Side-chain replacements in a minibinder against a pyocin knob domain-containing protein

The target, a pyocin knob domain-containing protein from Escherichia coli, had this sequence: LAASWDASNPQWEPWLRVGHQSESRYYDGDLNDVTSPGIYSVTGKATNGPILDGNGVTVLGILEVLRRFDGVNVWQRYTTAGTGATLKGRTFERVYTGSSWSEWREVYTSYSLPLNLGIGGAVAKLTSLDWQTHDFVPGSLITVRLDNMTNIPEGMDWGVIDGNLINIAVGPSDDSGTGRSMHVWRS

The starting design was a 65-residue minibinder: EHYSFYIIDLKSPDEDPKEVVKEKMKDKDPKNVKVTRVDGSVYLYRVKKTPDGVEIVSEKKLKAA

Folding the sequences together gives this model.
């Protein structure tokens, strides 16, 4: 890194790859060590990435690295290319401040926001809801008119049955995969 | 009015629905537990916490198999 040009003691920086790159450099090491600007193809052998798959392996992706002019601050942006719908196309960022990296922070898109909030089911107003048959999918956030619900459980007393909206928030699956909480309230 | 539920979808016919309810609800706040059994039937349990664990205070079938 050259901070300034010194005519009495010139120092040449290494040749840097510049311009548009259609392919990235292979990288399989510790992402904490990557502070040189560039684009890297990150493998499952890499460490300290933003996300692991179900087997504890780094989710594959593309790492982008930018460095501030003073050479101290470094930004990393990581876009996943892992297998499976929940691991593909998610973007994360972090910053090195000269002594440590911040935590990875996800940049939400219209694709990744529902996944991260646990809204894996419907985010919708339903035209009707039958309490006997409706599948309360983990992560759902739905509404329905009170007068469009059928087979309302006896312990759920709303008074006058009218067109007020009922909100239903279904939590994420518990660790067993069989259970989840649900909260129901009138707007 | 706010209502809280816990929802359980049983995976195995060997599981006793009431024992699963008692076990899962030890550390949870909802008093209403909706259980779908393996045969597709649906039950609503109401629970109460006691010093010795979870007591089921009512059971109602919402849907037949």
């Amino acid at each position: 890194l050259a901070a300034s040009w010194d005519a009495s003691n010139p120092q040449w920086e290494p040749w840097l790859r510049v311009g548009h790159q259609s392919e990235s450099r292979y990288y399989d090491g510790d992402l904490n060590d990557v502070t040189s600007p560039g684009i890297y193809s990150v493998t499952g052998k890499a460490t300290n990435g933003p996300i692991l798959d179900g087997n504890g392996v780094t989710v594959l992706g593309i790492l982008e690295v930018l460095r501030r002019f003073d050479g101290v601050n470094v930004w990393q942006r990581y876009t996943t290319a892992g297998t499976g719908a929940t691991l593909k196309g998610r973007t994360f960022e972090r910053v090195y401040t000269g002594s440590s990296w911040s935590e990875w922070r996800e940049v939400y898109t219209s694709y990744s926001l529902p996944l991260n909030l646990g809204i894996g089911g419907a985010v919708a107003k339903l035209t009707s809801l039958d309490w006997q048959t409706h599948d309360f999918v983990p992560g759902s956030l739905i509404t329905v008119r009170l007068d469009n619900m059928t087979n309302i459980p006896e312990g759920m007393d709303w008074g006058v049955i009218d067109g007020n909206l009922i909100n239903i928030a279904v939590g994420p699956s518990d660790d067993s995969g069989t259970g989840r909480s649900m909260h129901v309230w009138r707007s | 009015e706010h209502y809280s539920f816990y929802i359980i979808d049983l995976k195995s016919p060997d599981e006793d629905p009431k024992e699963v309810v008692k076990e899962k609800m030890k550390d949870k706040d909802p008093k209403n537990v909706k259980v779908t059994r393996v045969d597709g039937s649906v039950y609503l349990y109401r629970v109460k916490k006691t010093p010795d664990g979870v007591e089921i205070v009512s059971e109602k079938k919402l849907k037949a198999a």

The site lay along the target strand running from Gly179 to Trp185. The binder's first strand paired with it through backbone hydrogen bonds from Tyr3, Phe5 and Ile7 to target Val184, Met182 and Arg180. These binder side chains faced a largely nonpolar surface that included Trp131, Phe136, Met156 and Trp158. On the other face of the strand, binder Tyr6 reached target Asp174, as did Lys24 from the binder's helix. All structures and binding outcomes described here came from computational prediction, and none was measured in an experiment.

Trial 1, S4V/Y6F/I7P/M25D, was predicted to impair binding severely. The variant could not be placed reliably on the target, so only the earlier contacts offered clues. Binder Ser4 and Tyr6 had hydrogen-bonded to target His183 and Asp174, and both replacements removed a hydroxyl. Proline lacks the backbone NH used in strand pairing, so it probably also disturbed the link between position 7 and target Arg180. Binder Met25 had made no lasting contact.

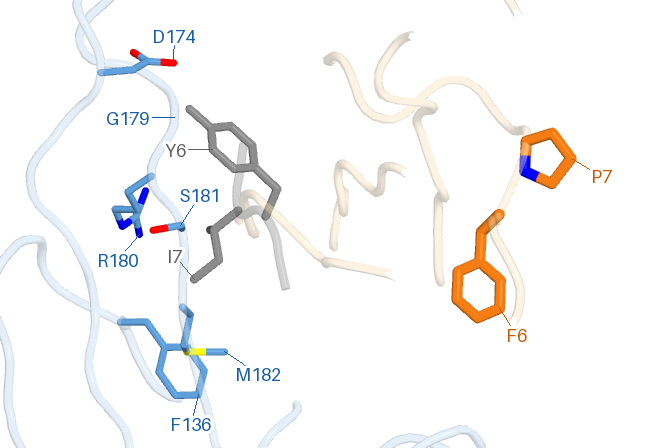
Y6F and I7P laid onto the earlier pose near target Phe136, Asp174 and Arg180, with old side chains gray, new ones orange and target residues blue. These views use one predicted model apiece and draw its polar contacts as dashes; the text counts only contacts that most of the models share.

In trial 2, S4Y/I7Q was expected to reduce affinity relative to the starting design. Its pose was uncertain. Binder Ile7 had rested against target Phe136, Met182 and Arg180, a patch likely to suit a hydrocarbon better than glutamine's polar amide. Tyrosine also added considerable bulk where serine had met target His183.

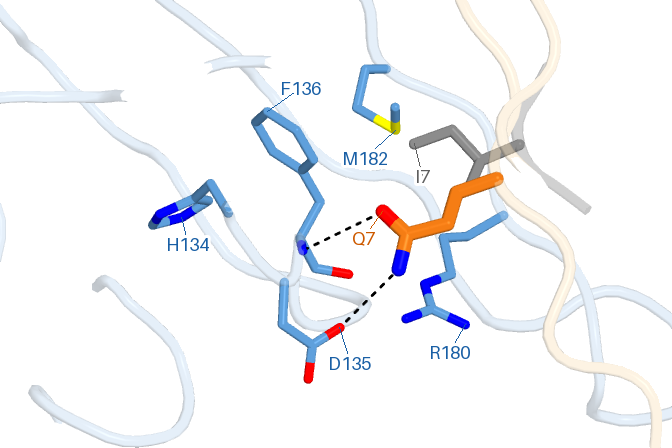
I7Q beside target Phe136, Arg180 and Met182.

The variant in trial 3, E1D/H2V/F5I/I8V, was predicted to bind worse, and no dependable pose emerged. The ring of binder Phe5 had lain among target Trp131, Met156, Met182 and Val184, a space that the smaller isoleucine may have filled poorly. Binder Glu1 and His2 had touched target Trp158 and Trp185, respectively, while Ile8 had only grazed the site.

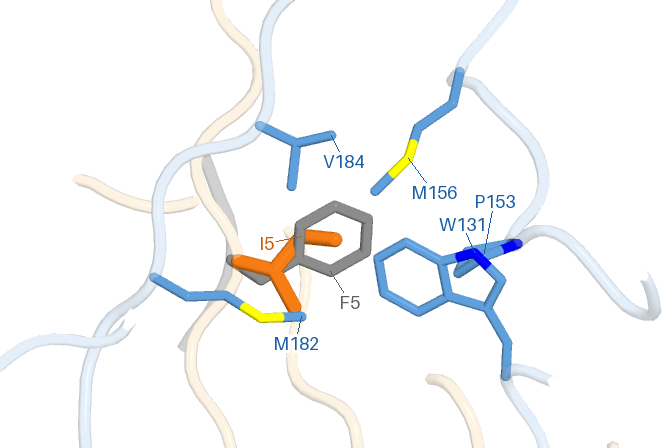
F5I among target Trp131, Pro153, Met156, Met182 and Val184.

Trial 4 introduced E1D/Y6F/I7F/K24F, a combination predicted to be strongly deleterious. The binding geometry was unresolved, but phenylalanine could supply neither the hydroxyl of binder Tyr6 nor the charge of Lys24. Both had engaged target Asp174, and the lysine had also hydrogen-bonded to Ser176. A rigid ring at position 7 may additionally have crowded target Phe136.

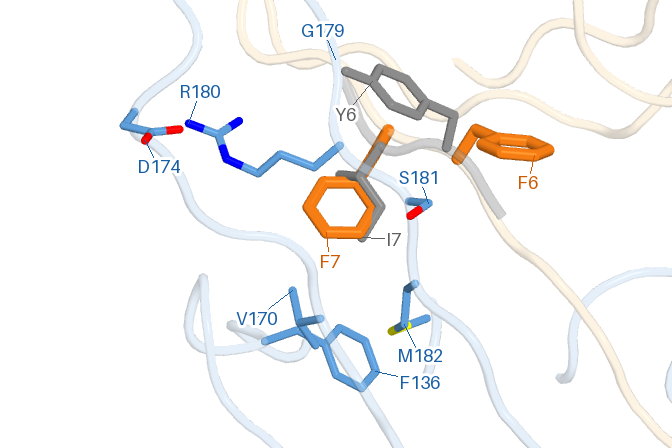
I7F and Y6F near target Phe136, Asp174, Arg180 and Met182.

Y6A/L62D, in trial 5, was expected to reduce affinity greatly and left the pose in doubt. Alanine removed both the hydroxyl that had reached target Asp174 and the ring that had covered Gly179, Arg180 and Ser181. Binder Leu62 had bonded to target Gln132 through its backbone, so any harm from aspartate there was harder to explain.

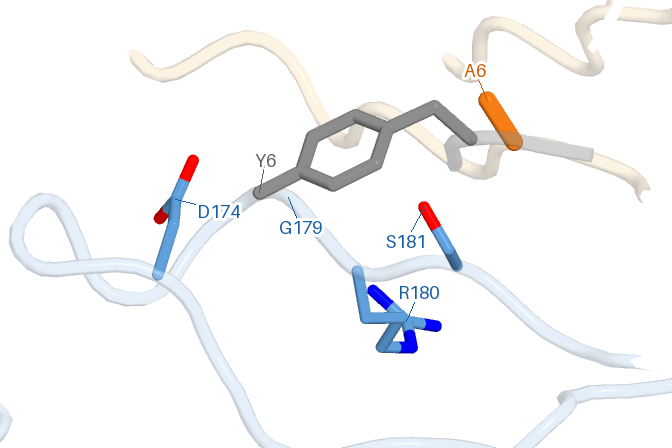
Y6A beside target Asp174, Gly179, Arg180 and Ser181.

In trial 6, S4E/D9N/K11R/R46L was predicted to impair binding. Binder Asn9 kept the backbone bond to target Thr178, but the salt bridge from Asp9 to target Arg180 became an ordinary hydrogen bond. Binder Glu4 touched target His183 without serine's hydrogen bond, and Leu46 gave up a marginal contact with Gly155. Binder Arg11 gained bonds to the backbone of target Ser176 and Gly177, and Lys24 and Lys34 also formed new hydrogen bonds. These gains apparently failed to offset the losses, of which the charge pair was plausibly the most costly.

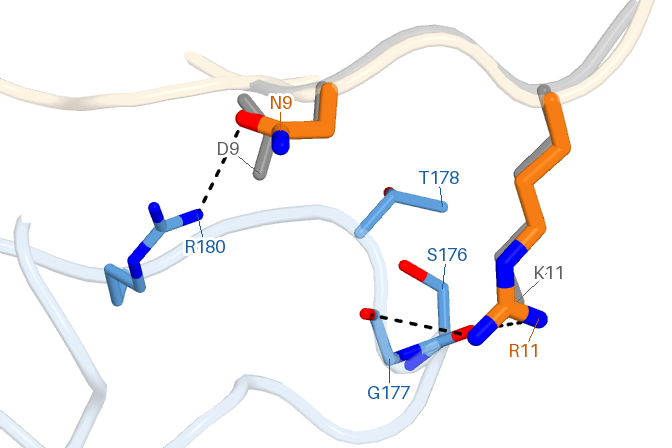
K11R and D9N with target Ser176, Gly177, Thr178 and Arg180.

The trial 7 variant, H2G/I8F/K24E/L44R, was predicted to bind far worse and could not be positioned with confidence. Glycine removed the side chain that had met target Trp185 and probably loosened the binder's strand. K24E put a negative charge where lysine had paired with target Asp174, inviting repulsion. Binder Ile8 and Leu44 had scarcely reached the target, so their old contacts explained little.

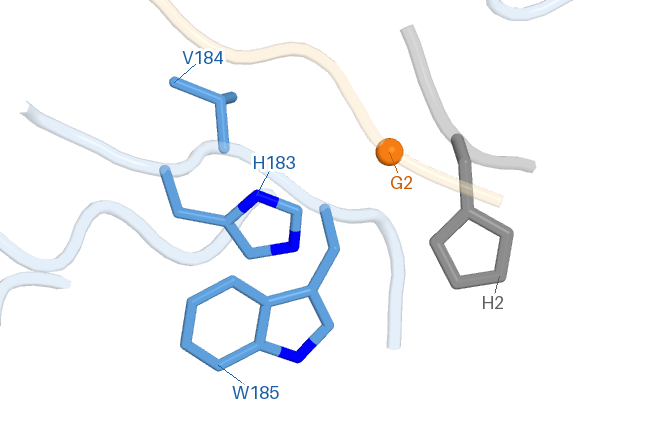
H2G next to target His183, Val184 and Trp185.

Trial 8, Y3M/Y6Q/I8T/K34S, was predicted to be highly deleterious, with no reliable pose. The ring of binder Tyr3 had lain against target Met156 and Trp158, and its side chain had hydrogen-bonded to the Asp157 backbone, a role methionine was unlikely to take over. Glutamine at position 6 remained polar but lacked tyrosine's flat surface, and serine at 34 was probably too short to reach target Phe136.

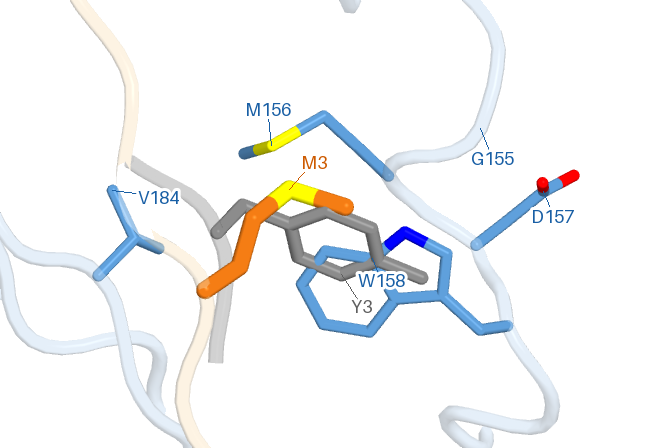
Y3M near target Met156, Asp157, Trp158 and Val184.

In trial 9, E1F/Y3H/S4T/I7L was expected to enhance affinity. Binder Glu1 had touched only target Trp158, whereas Phe1 also nestled against Leu146, Ile166, Val184, Trp185 and Arg186 and formed a backbone hydrogen bond with Arg186. Binder His3 preserved the contacts of tyrosine, including the bond to the Asp157 backbone, and Leu7 preserved those of isoleucine. Thr4 leaned on target His183 without hydrogen-bonding to it, and binder Asn32 came to touch target Met156. Burial of the Phe1 ring seemed the likeliest source of the gain, although no replacement was tested alone. This variant became the best design so far.

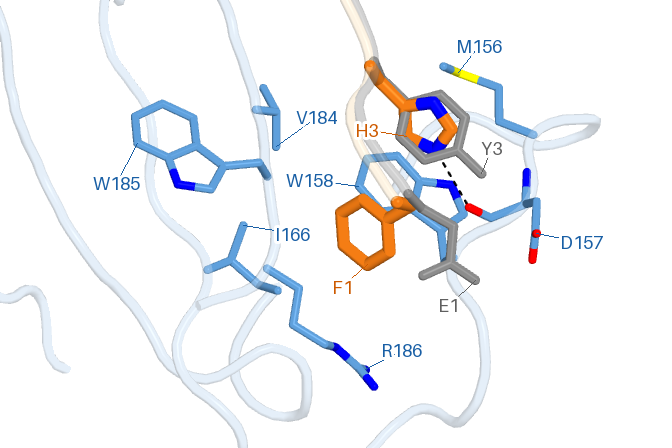
Y3H and E1F with target Met156, Asp157, Trp158, Ile166, Val184, Trp185 and Arg186.

Trial 10 added P30F/K60Q and was predicted to improve binding over that design. Binder Pro30 had made no persistent contact, but Phe30 reached target Ser181. Binder Gln60 exchanged lysine's salt bridge with target Glu154 for a hydrogen bond to that residue's backbone and contact along its side. An exposed salt bridge often contributes little, which may be why this one could be spared. The Asn32 contact disappeared. Both replacements were carried forward.

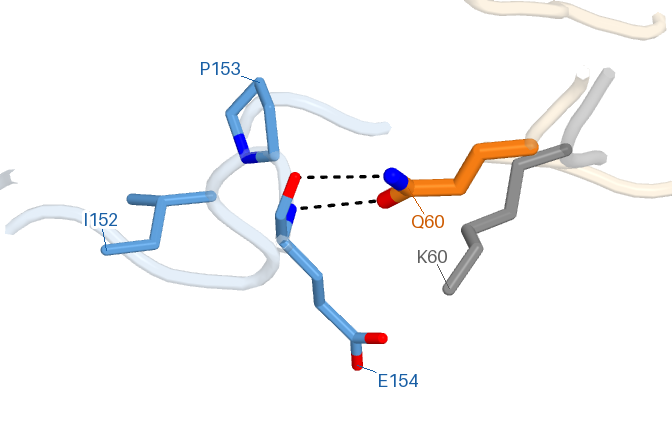
K60Q beside target Ile152, Pro153 and Glu154.

V21I/K28L/L44V/D52N, in trial 11, was predicted to be beneficial. Binder positions 21, 28 and 52 had no sustained contact with the target before or after, and Val44 touched target Pro153 just as leucine had. The new contact lay elsewhere, between binder Leu62 and target Trp131. A subtle adjustment of the binder's fold was possible, but the contacts did not establish a cause. The best design so far now included all four replacements.

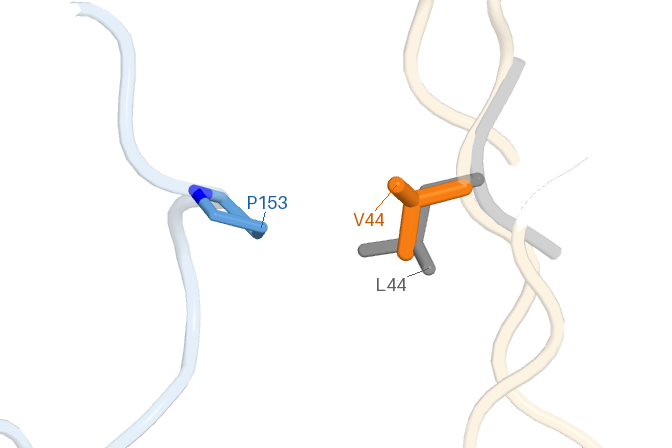
L44V against target Pro153.

In trial 12, F5W/Y6E/F30Y/K34M was predicted to bind worse than the best design so far. Binder Trp5 kept most of phenylalanine's neighbors but lost target Val184, suggesting that the larger ring fitted differently. Glu6 gave up tyrosine's contacts and brought a negative charge close to target Asp174. Binder Tyr30 no longer held against target Ser181, and Phe1 lost its Val184 contact and its backbone bond to Arg186. Met34 retained lysine's contacts with target Trp131 and Phe136.

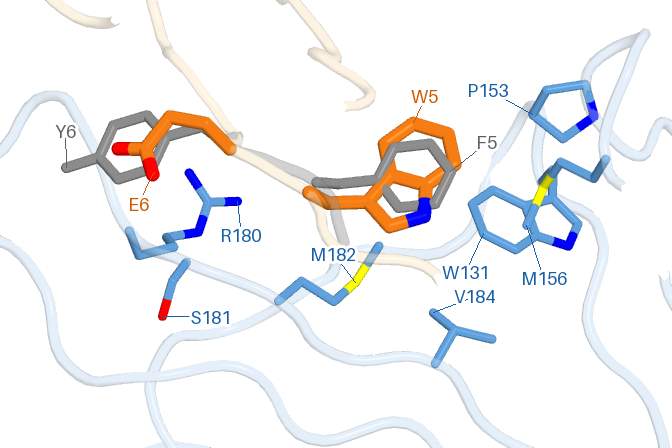
F5W and Y6E near target Trp131, Met156, Arg180, Ser181, Met182 and Val184.

Trial 13, T4V/Y6G/K24I/K34A, was expected to reduce affinity sharply. Binder Val4 still touched target His183, but Gly6 only brushed Arg180, and Ile24 and Ala34 fell out of contact. Target Asp174 thus lost both Tyr6 and Lys24, while Phe136 lost both Lys34 and Leu7, the latter now touching Ser181. Binder Phe1 again lost Val184 and its bond to Arg186. Removing these long side chains appeared to loosen the interface well beyond the replaced positions.

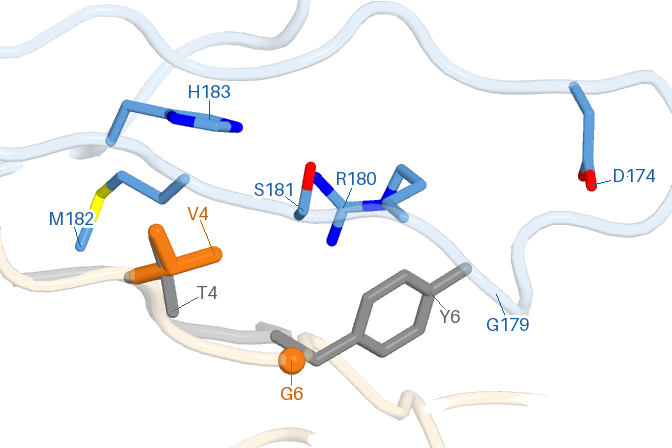
Y6G and T4V along target Gly179 to His183, with Asp174 nearby.

For trial 14, F1D/Y6F/L7P/D9E, the prediction was much worse binding, with no trustworthy pose. Aspartate placed a charge where binder Phe1 had met nonpolar residues such as target Trp158 and Ile166. As in trial 1, the Tyr6 hydroxyl was removed and proline threatened the strand pairing. D9E kept the charge that had paired with target Arg180 but lengthened its reach, and its own effect could not be separated.

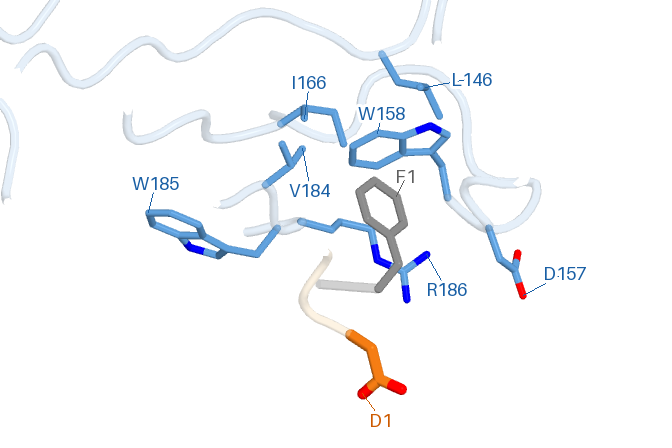
F1D among target Leu146, Trp158, Ile166, Val184, Trp185 and Arg186.

In trial 15, F1I/H3I/V44T/Q60E was predicted to impair binding substantially. Binder Ile1 touched only target Asp157 and Trp158, abandoning Ile166, Val184, Trp185 and the bond to Arg186. Ile3 kept its strand pairing but lost the hydrogen bond to the Asp157 backbone. Thr44 still met target Pro153, and Glu60 kept glutamine's contacts while setting a like charge beside target Glu154. Target Gln132 also exchanged binder Leu62 and Lys63 for Gly40 and Val42, suggesting that the binder had shifted.

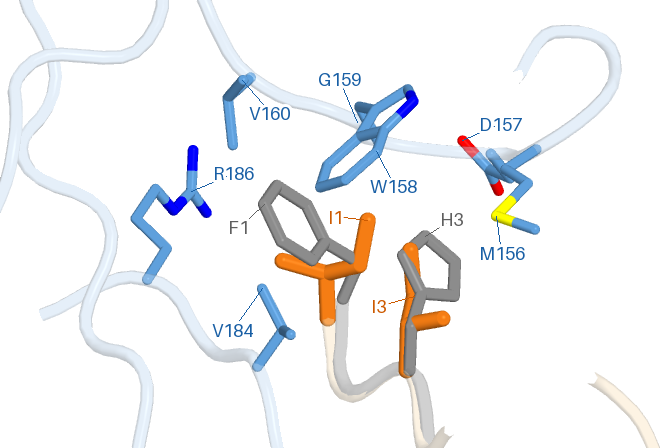
F1I and H3I near target Met156, Asp157, Trp158, Val184 and Arg186, with the old binder laid onto the new pose.

Trial 16, F1H/L7A, was predicted to be deleterious. Binder His1 kept the backbone bond to target Arg186 but lay against Asp157, Trp158 and Gly159, away from Ile166 and Val184. Ala7 preserved the strand pairing and still touched target Arg180 and Met182, but no longer reached Phe136. Gln132 changed partners as in trial 15. Backbone pairing apparently could not make up for reduced nonpolar contact at these positions.

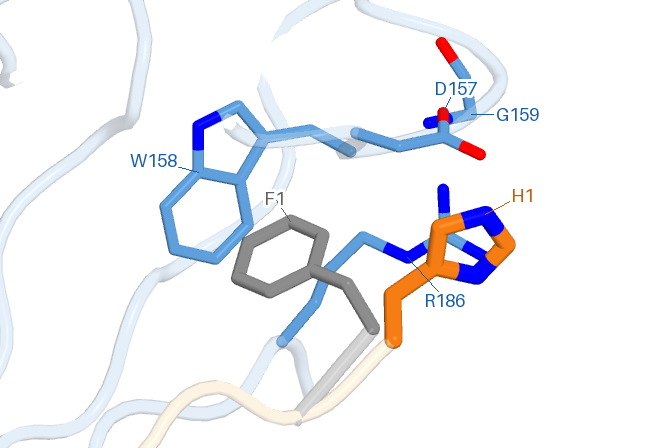
F1H near target Asp157, Trp158, Gly159 and Arg186, with the old binder laid onto the new pose.

The best design overall came from trial 11 and combined E1F/Y3H/S4T/I7L, P30F/K60Q and V21I/K28L/L44V/D52N. It was predicted to bind far better than the starting design, with a confidently modelled interface. Its sequence was: FHHTFYLIDLKSPDEDPKEVIKEKMKDLDFKNVKVTRVDGSVYVYRVKKTPNGVEIVSEQKLKAA

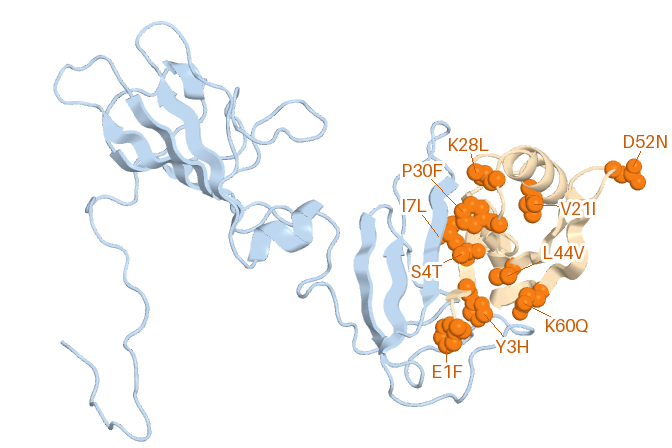
The whole final complex, with the target pale blue, the binder pale orange and side chains that differ from the start as orange spheres.

The predictions favored a binder strand paired with the target from Thr178 to Arg186, with well-fitted side chains along one face. These were phenylalanine at position 1 against target Trp158, Ile166 and Val184; a hydrogen-bonding ring such as histidine at 3 beside Met156 and Asp157; phenylalanine at 5 against Trp131 and Met182; and leucine or isoleucine at 7 against Phe136. On the other face, they favored a small hydroxyl-bearing residue at 4 near target His183, and binder Tyr6 and Lys24 at target Asp174. Every variant that replaced Tyr6 or Lys24 was predicted to bind worse.

Around this core, the favored design had binder Asp9 paired with target Arg180, Phe30 at Ser181, a long side chain at 34 across Trp131 and Phe136, and neutral Gln60 beside Glu154. The predictions argued against proline or glycine in the pairing strand, acidic residues near target Asp174 or Glu154, and small or polar side chains at binder positions 1 and 7. Because every trial combined replacements, each preference for a single position remained an inference.